The target is a bacterial phospholipid-binding protein of the PBP family: MQIKSRSFNNEDRIPTRYTCDGEDINPPLDITDIPEEAETLALIMDDPDAPNGTWVHWLIWNIPVINQGFSIDEGVEPADAVYGTNDFDKLEYGGPCPPFGTHRYFFKVYALDRELDLEEGSTKEDLMIEIEKYMIDRAQLIGKYSKK

The starting antibody Fv, numbered sequentially along each chain: VH: DVQLQESGPSLVKPSQTLSLTCSVTGDSISRGLWSWIRKFPGNRLEYMGFVGYSGSPEYNPSLKSRISITRDTSKNQYYLDLNSVTTEDTATYYCANGFNYYWGQGTLVTVSA VL: DIVLTQSPATLSVTPGNSVSLSCRASQSVDKELHWYQQKSHESPRLLIKYASHLESGIPSRFSGSGSGTDFTLSINSVETEDFGMYFCQQSDNFLITFGGGTKLEIK

Predicted complex (target, then binder):
Amino acid sequence: MQIKSRSFNNEDRIPTRYTCDGEDINPPLDITDIPEEAETLALIMDDPDAPNGTWVHWLIWNIPVINQGFSIDEGVEPADAVYGTNDFDKLEYGGPCPPFGTHRYFFKVYALDRELDLEEGSTKEDLMIEIEKYMIDRAQLIGKYSKK
Amino acid sequence: DVQLQESGPSLVKPSQTLSLTCSVTGDSISRGLWSWIRKFPGNRLEYMGFVGYSGSPEYNPSLKSRISITRDTSKNQYYLDLNSVTTEDTATYYCANGFNYYWGQGTLVTVSA
Amino acid sequence: DIVLTQSPATLSVTPGNSVSLSCRASQSVDKELHWYQQKSHESPRLLIKYASHLESGIPSRFSGSGSGTDFTLSINSVETEDFGMYFCQQSDNFLITFGGGTKLEIK
Repeated sequence: MQIKSRSFNNEDRIPTRYTCDGEDINPPLDITDIPEEAETLALIMDDPDAPNGTWVHWLIWNIPVINQGFSIDEGVEPADAVYGTNDFDKLEYGGPCPPFGTHRYFFKVYALDRELDLEEGSTKEDLMIEIEKYMIDRAQLIGKYSKK
Repeated sequence: DVQLQESGPSLVKPSQTLSLTCSVTGDSISRGLWSWIRKFPGNRLEYMGFVGYSGSPEYNPSLKSRISITRDTSKNQYYLDLNSVTTEDTATYYCANGFNYYWGQGTLVTVSA
Repeated sequence: DIVLTQSPATLSVTPGNSVSLSCRASQSVDKELHWYQQKSHESPRLLIKYASHLESGIPSRFSGSGSGTDFTLSINSVETEDFGMYFCQQSDNFLITFGGGTKLEIK
């Protein structure tokens, strides 16, 4: 399984459009080579370089898988999925907003062999515990962003 | 219950390839991540890499030039090949699932002339 | 790479006393820090997942705490079966590294 963006390459700068300095909308993401046995995807976006520890930006699970590929268009969050509470206290994408320096933003995707019985608004920890029970594949994309 | 068992030679000469087999029962290796870990004399643990769902491996960068992890889903086995070994590769080798819930018994491999 | 530093390297304790083992990460690993026990001639055994979640079948005298960079494994009223090596492991961002271990031995 692979995760890529048409807007930036792995370890490259995240365009300002997808950050707190721009429209603060989700970037486009393309997930390919999804295992045939996968029923759902889960996605976690977080920043381990934040001053007070890892900062969670985006939590999604139960993304339905129809075939071996799935695409997320910019500014369009997946329908029929369940959303967790990020560290902005939102159930949606929160873009990069580093207070200073260059931070790494990890977009992690997991292929699961079932839907999760996990309530909307659950945390990254709750999601990770469920992911590891049912995960059959994973991939990540790293973007970087610095404030000016 | 998932069980993992390492097998292979206990003695390998320098410059040769160390080859180990992990036999898995109680789960299918066609799903999940299947890893190799080694413990050196002095109790230092090193994660070596895994093979995933599609048969695509990921390796510890320090080993990438000489490691190969492969699988045979029909035998429910996966394999470690470590090329060009030296005495510094003497360790106990473990197979484990990708989250390291289940470990094999481990097999000591000595690299000696 | 994420370096995990365990301290102390060796901890001598009389059975019945309580101990705490430290693991420090070189950068935040959030709560993706796990604890293993390895007794002589045995495979590593998972004790604690995600800093604080006790694995099924592990005695309740074991507990874990921490987030970010500083983590602690506590053993309340150490029993003779608890002596051995203890390792921390992190799994943040698909990188897996282990700490150097703490040897728990009888005083």

Every structure and outcome here comes from computational prediction, and none from experiment.

The first design combines VH Ser54→Gly, VH Phe99→Leu and VL Asp92→Glu. Ser54 has no stable contact, Phe99 in CDR-H3 packs against target Glu132 and Met135, and Asp92 in CDR-L3 sits near the like charge of target Asp46. Predicted affinity is lower. Glu92 forms salt bridges to target Lys108 and Lys124, but the smaller Leu99 loses Met135, which may outweigh them.

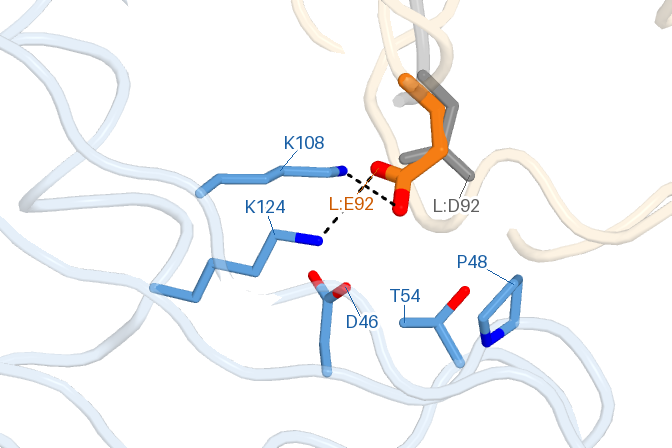
VL Asp92→Glu, with the old side chain gray, the new one orange, and target residues including Asp46, Lys108 and Lys124 blue. These views use one predicted model apiece and draw its polar contacts as dashes; the description keeps to bonds found in a majority of the models.

Again from the starting sequence come VH Gly32→Leu, VL Asp92→Gly and VL Asn93→Ser. Gly32 only grazes target Met135 and Ile136, and Asn93 brushes target Phe106, Lys108 and Gln140. This is a predicted gain, and the design becomes the parent sequence. Leu32 packs on target Tyr134, Gly92 makes a backbone hydrogen bond to Lys108, and Ser93 has no stable partner. Relieving repulsion from Asp46 may help, as may a new salt bridge from VH Glu58 to target Arg138.

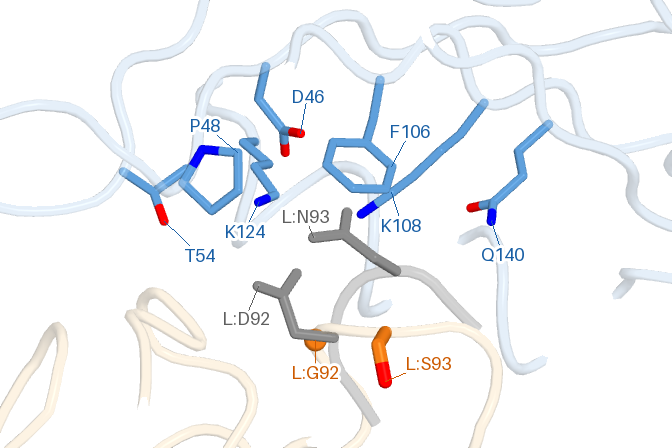
VL Asp92→Gly and Asn93→Ser near target Asp46, Phe106, Lys108 and Gln140.

Next, three aromatics are replaced: VH Phe50→Met, VH Tyr101→Leu and VL Phe94→Leu. Phe50 skims target Arg138, Tyr101 hydrogen-bonds to target Glu132, and Phe94 lies across the target's strand residues Lys108, Tyr110 and Arg138 to Gln140. The predicted loss is large, and no reliable complex emerges. Leucine can neither donate tyrosine's side-chain hydrogen bond nor cover as much surface as phenylalanine, so either substitution could be responsible.

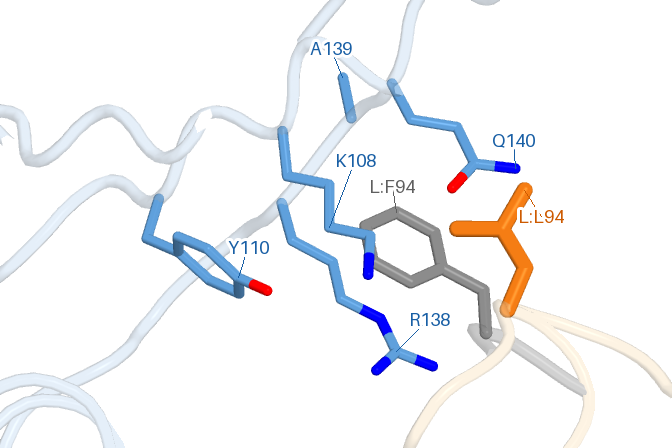
VL Phe94→Leu, laid onto the parent's pose, with target Lys108, Tyr110 and Arg138.

VH Leu32→Ile alters the contact with target Tyr134, while VH Glu58→Tyr and VL Asp30→Leu replace acids paired with target Arg138 and Lys124, respectively. Predicted affinity is far lower. The binding mode becomes uncertain, plausibly because neutral side chains cannot compensate those positive charges.

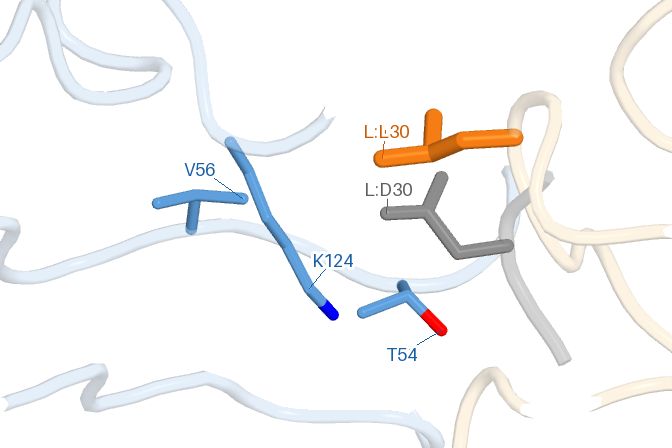
VL Asp30→Leu beside target Thr54, Val56 and Lys124.

The following design carries VH Arg31→Lys, VH Phe99→Tyr and VL Phe94→Trp. Arg31 in CDR-H1 pairs with target Asp113, near Arg114; the phenylalanines cover the target's Glu132–Met135 patch and its strands, respectively. A large predicted loss follows. Both new rings keep their packing partners, but Lys31 loses the salt bridge, and the backbone hydrogen bonds from VL 94 to Arg138 and VL 92 to Lys108 disappear. Tryptophan's bulk may displace CDR-L3.

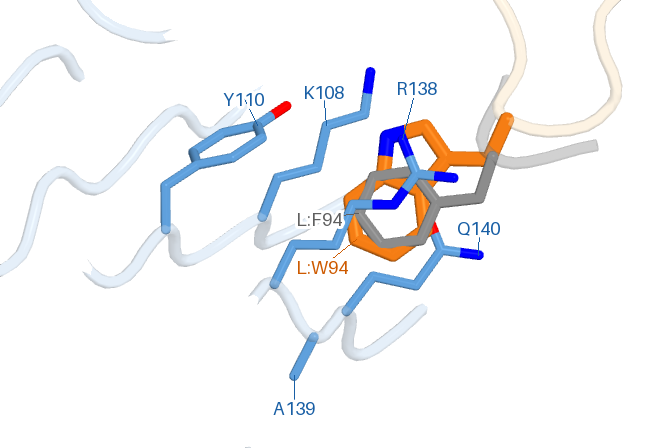
VL Phe94→Trp against target Lys108, Tyr110, Arg138 and Gln140.

VL Phe94→Leu is tried at the strands again, now with VH Tyr53→Asn and VL Ser28→Asn. Tyr53 in CDR-H2 packs on target Pro35, Glu37 and Ile136, while Ser28 in CDR-L1 nestles against target Pro48 and Gly53 and hydrogen-bonds to Thr54. Predicted affinity is much lower, with no dependable pose. Shrinking both aromatics probably removes packing on both antibody chains.

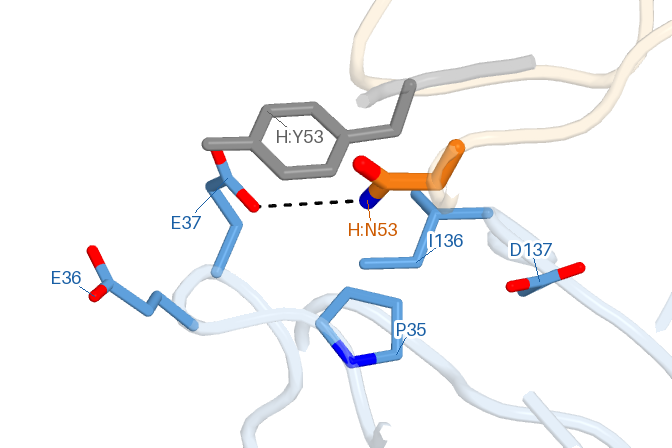
VH Tyr53→Asn near target Pro35, Glu37 and Ile136.

Another design joins VH Arg31→Tyr, VL Tyr50→Phe and VL Phe94→Val. Besides the Asp113 salt bridge and the strand contact, this touches the target's helix, where Tyr50 in CDR-L2 packs on Met128, Ile129 and Glu132 and makes hydrogen bonds. The result is a large predicted loss, and the complex cannot be placed with confidence. Suspicion falls on Phe94, which has changed repeatedly in such losses, though never alone.

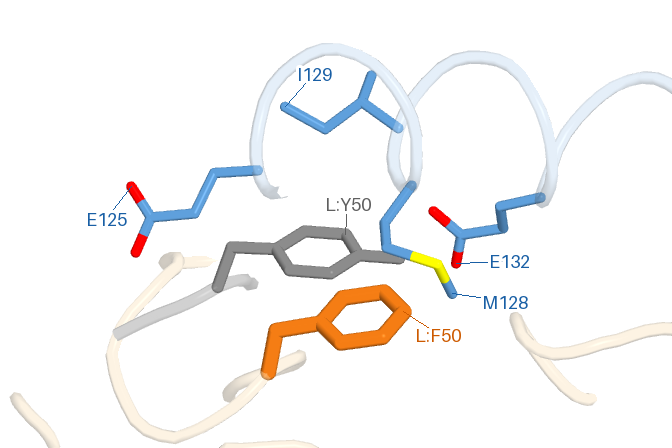
VL Tyr50→Phe beside target Met128, Ile129 and Glu132.

VH Phe50→Tyr and VL Val29→His change residues that lightly touch target Arg138 and Thr54, and VH Phe99→Lys replaces the ring on target Glu132 and Met135. Predicted affinity is far lower, again without a trustworthy pose. Lysine might seem to suit Glu132, but it is probably a poor cover for methionine; histidine could also distort CDR-L1.

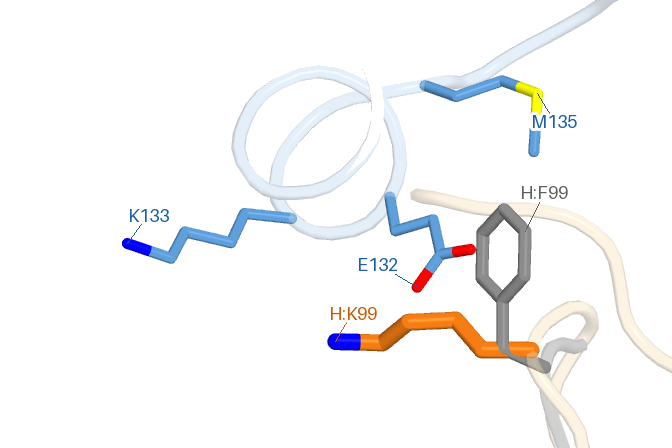
VH Phe99→Lys near target Glu132, Lys133 and Met135.

Next come VH Tyr101→Met, VL Ser28→Arg and VL Lys31→Arg, at residues that engage target Glu132, the Thr54 loop and Glu125, respectively. The predicted loss is large. Arg31 keeps its salt bridge, but Met101 makes no lasting contact, and Arg28 trades Thr54 for the backbone of target Ala50. VL Asp30 also loses Lys124, suggesting that the long arginine at 28 shifts the loop.

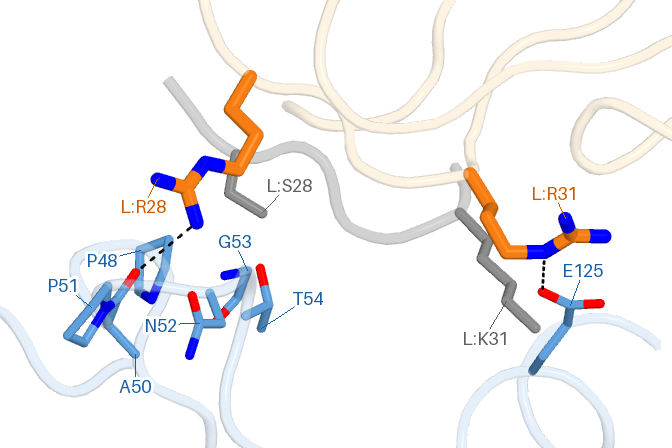
VL Ser28→Arg and Lys31→Arg with target Ala50, Gly53, Thr54 and Glu125.

VL Val29→Asn, Lys49→Arg and Tyr50→Leu follow. Val29 grazes target Thr54, framework Lys49 pairs with target Glu132, and Tyr50 lies along the helix. Predicted affinity is essentially unchanged, so the parent sequence stays. Asn29 makes no stable contact, Arg49 keeps the salt bridge, and Leu50 keeps the packing without the hydrogen bonds. Nonpolar coverage therefore seems to matter more at VL 50 than the hydroxyl does.

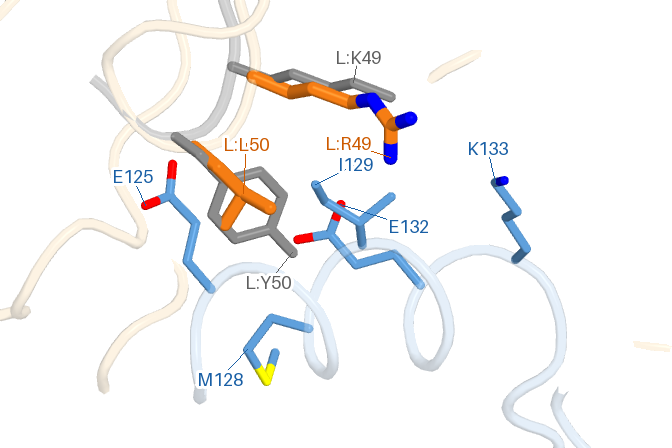
VL Tyr50→Leu and Lys49→Arg beside target Met128, Ile129 and Glu132.

VH Leu32→Gly restores the starting residue in place of the Tyr134 contact, alongside VL Glu32→Met and VL Gly92→Glu. Glu32 pairs with target Lys124 and packs on Met128; Gly92 reaches target Lys108 through its backbone. Predicted affinity is higher, and this becomes the parent sequence. Gly32 has no stable contact, while Met32 packs on Lys124 and Met128. Glu92 keeps the backbone bond and bridges to both lysines, despite nearby Asp46. Glu92 was earlier part of a predicted loss, so context appears to matter: here it may supply the charge while methionine better suits the nonpolar surface.

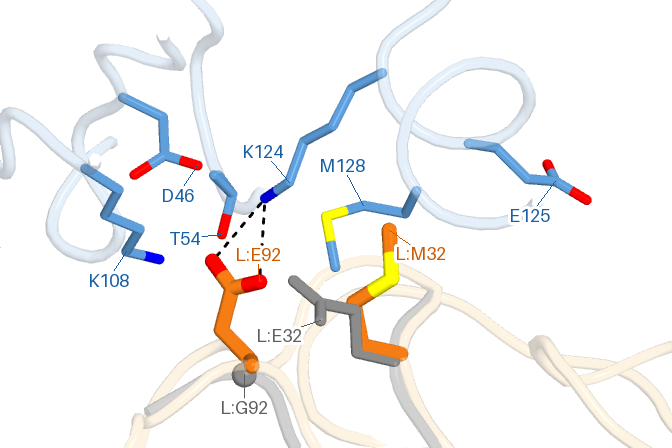
VL Gly92→Glu and Glu32→Met among target Asp46, Lys108, Lys124 and Met128.

On this parent sequence, VH Glu58→Gln, VL Met32→Tyr and VL Glu92→His alter the Arg138 salt bridge, the Met128 packing and the pairing with both target lysines. They bring a large predicted loss and no credible pose. Removing both acids likely leaves basic target residues unpaired, and tyrosine may crowd the helix.

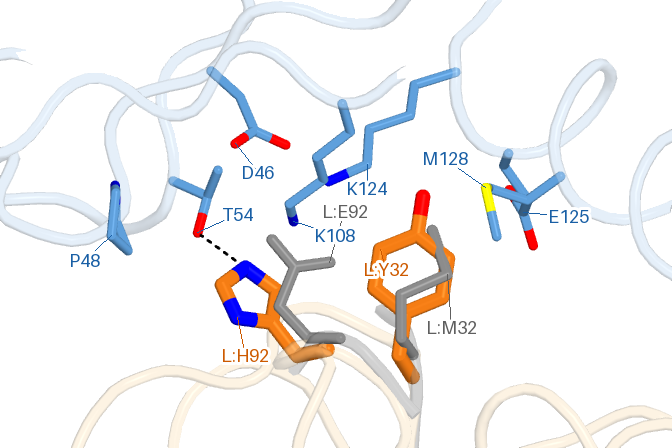
VL Glu92→His and Met32→Tyr near target Lys108, Lys124 and Met128.

VH Arg31→Asn, VH Tyr101→Lys and VL Asp30→Gly replace the partners of target Asp113, Glu132 and Lys124, respectively. Predicted affinity is much lower. Neither Asn31 nor Lys101 holds a contact, and Gly30 offers only a backbone hydrogen bond to target Thr54. The lost polar pairings are the likely cost, and a positive charge at VH 101 is not enough to engage Glu132.

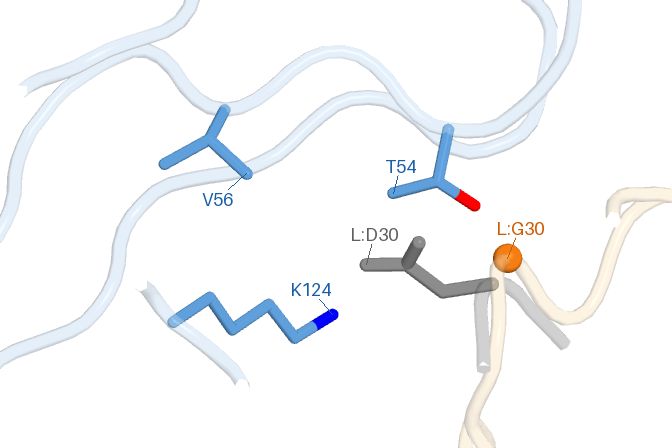
VL Asp30→Gly beside target Thr54, Val56 and Lys124.

VH Phe50→Tyr and VH Phe99→Tyr add hydroxyls to the rings by target Arg138 and Met135, while VL Glu92→Asp shortens the acid paired with target Lys108 and Lys124. There is no appreciable predicted gain or loss, and the parent sequence is kept. All three retain their contacts, so these tyrosines probably did not drive the earlier losses. Asp92 now reaches both lysines, as it did not at the start, suggesting that its surroundings matter more than its length.

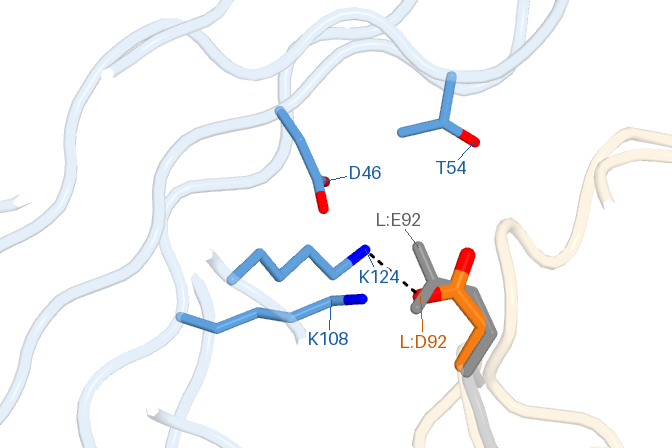
VL Glu92→Asp with target Asp46, Lys108 and Lys124.

VH Phe50→Arg and VH Ser54→Arg replace light contacts with target Arg138 and Glu37, and VL Ser28→Asn changes the partner of target Thr54. The outcome is a large predicted loss. Arg54 finds target Asp33 and Gln68, but Arg50 faces the like charge of Arg138, Asn28 loses the Thr54 hydrogen bonds, and VH Tyr53 leaves Glu37 and Ile136. The new peripheral contacts apparently cannot make up for these changes.

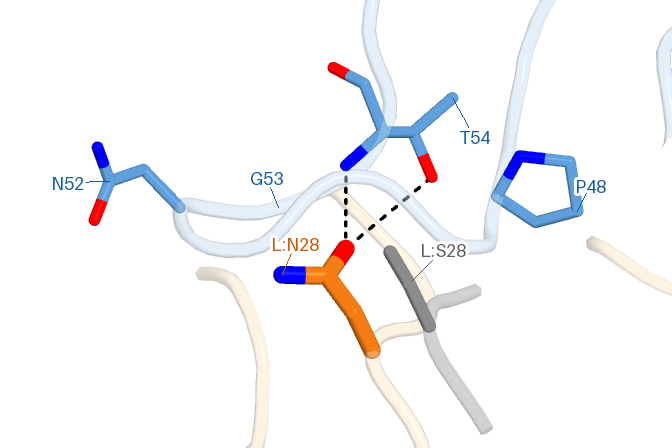
VL Ser28→Asn beside target Pro48, Gly53 and Thr54.

The best design differs from the start by VL Glu32→Met, Asp92→Glu and Asn93→Ser, with a confidently modelled interface and far higher predicted affinity: VH: DVQLQESGPSLVKPSQTLSLTCSVTGDSISRGLWSWIRKFPGNRLEYMGFVGYSGSPEYNPSLKSRISITRDTSKNQYYLDLNSVTTEDTATYYCANGFNYYWGQGTLVTVSA VL: DIVLTQSPATLSVTPGNSVSLSCRASQSVDKMLHWYQQKSHESPRLLIKYASHLESGIPSRFSGSGSGTDFTLSINSVETEDFGMYFCQQSESFLITFGGGTKLEIK

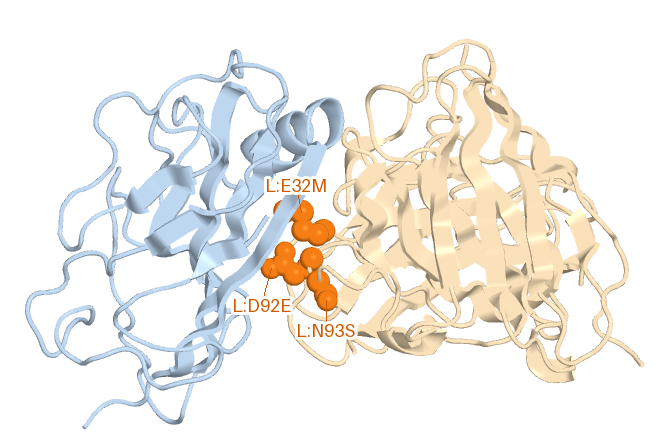
The final complex, with the target pale blue, the Fv pale orange and side chains that differ from the start as orange spheres.

Substitutions were always grouped, so preferences at single positions remain inferences. On the target's strands, the predictions favor phenylalanine at VL 94. Along its helix and neighbouring Met135, they favor methionine at VL 32, tyrosine or leucine at VL 50, phenylalanine or tyrosine at VH 99, and tyrosine at VH 101 to hydrogen-bond with Glu132. The target's loops appear to suit a small serine at VL 28, by Thr54, and tyrosine at VH 53, by Glu37.

Around this packing, the predictions favor matched charges: acids at VL 30, VL 92 and VH 58 for target Lys124, Lys108 and Arg138, lysine at VL 31 for Glu125, a basic residue at VL 49 for Glu132, and arginine at VH 31 for Asp113. They disfavor resizing VL Phe94, enlarging VL Ser28, giving up the CDR-H3 aromatics, neutralizing those acids, or placing a positive charge beside target Arg138.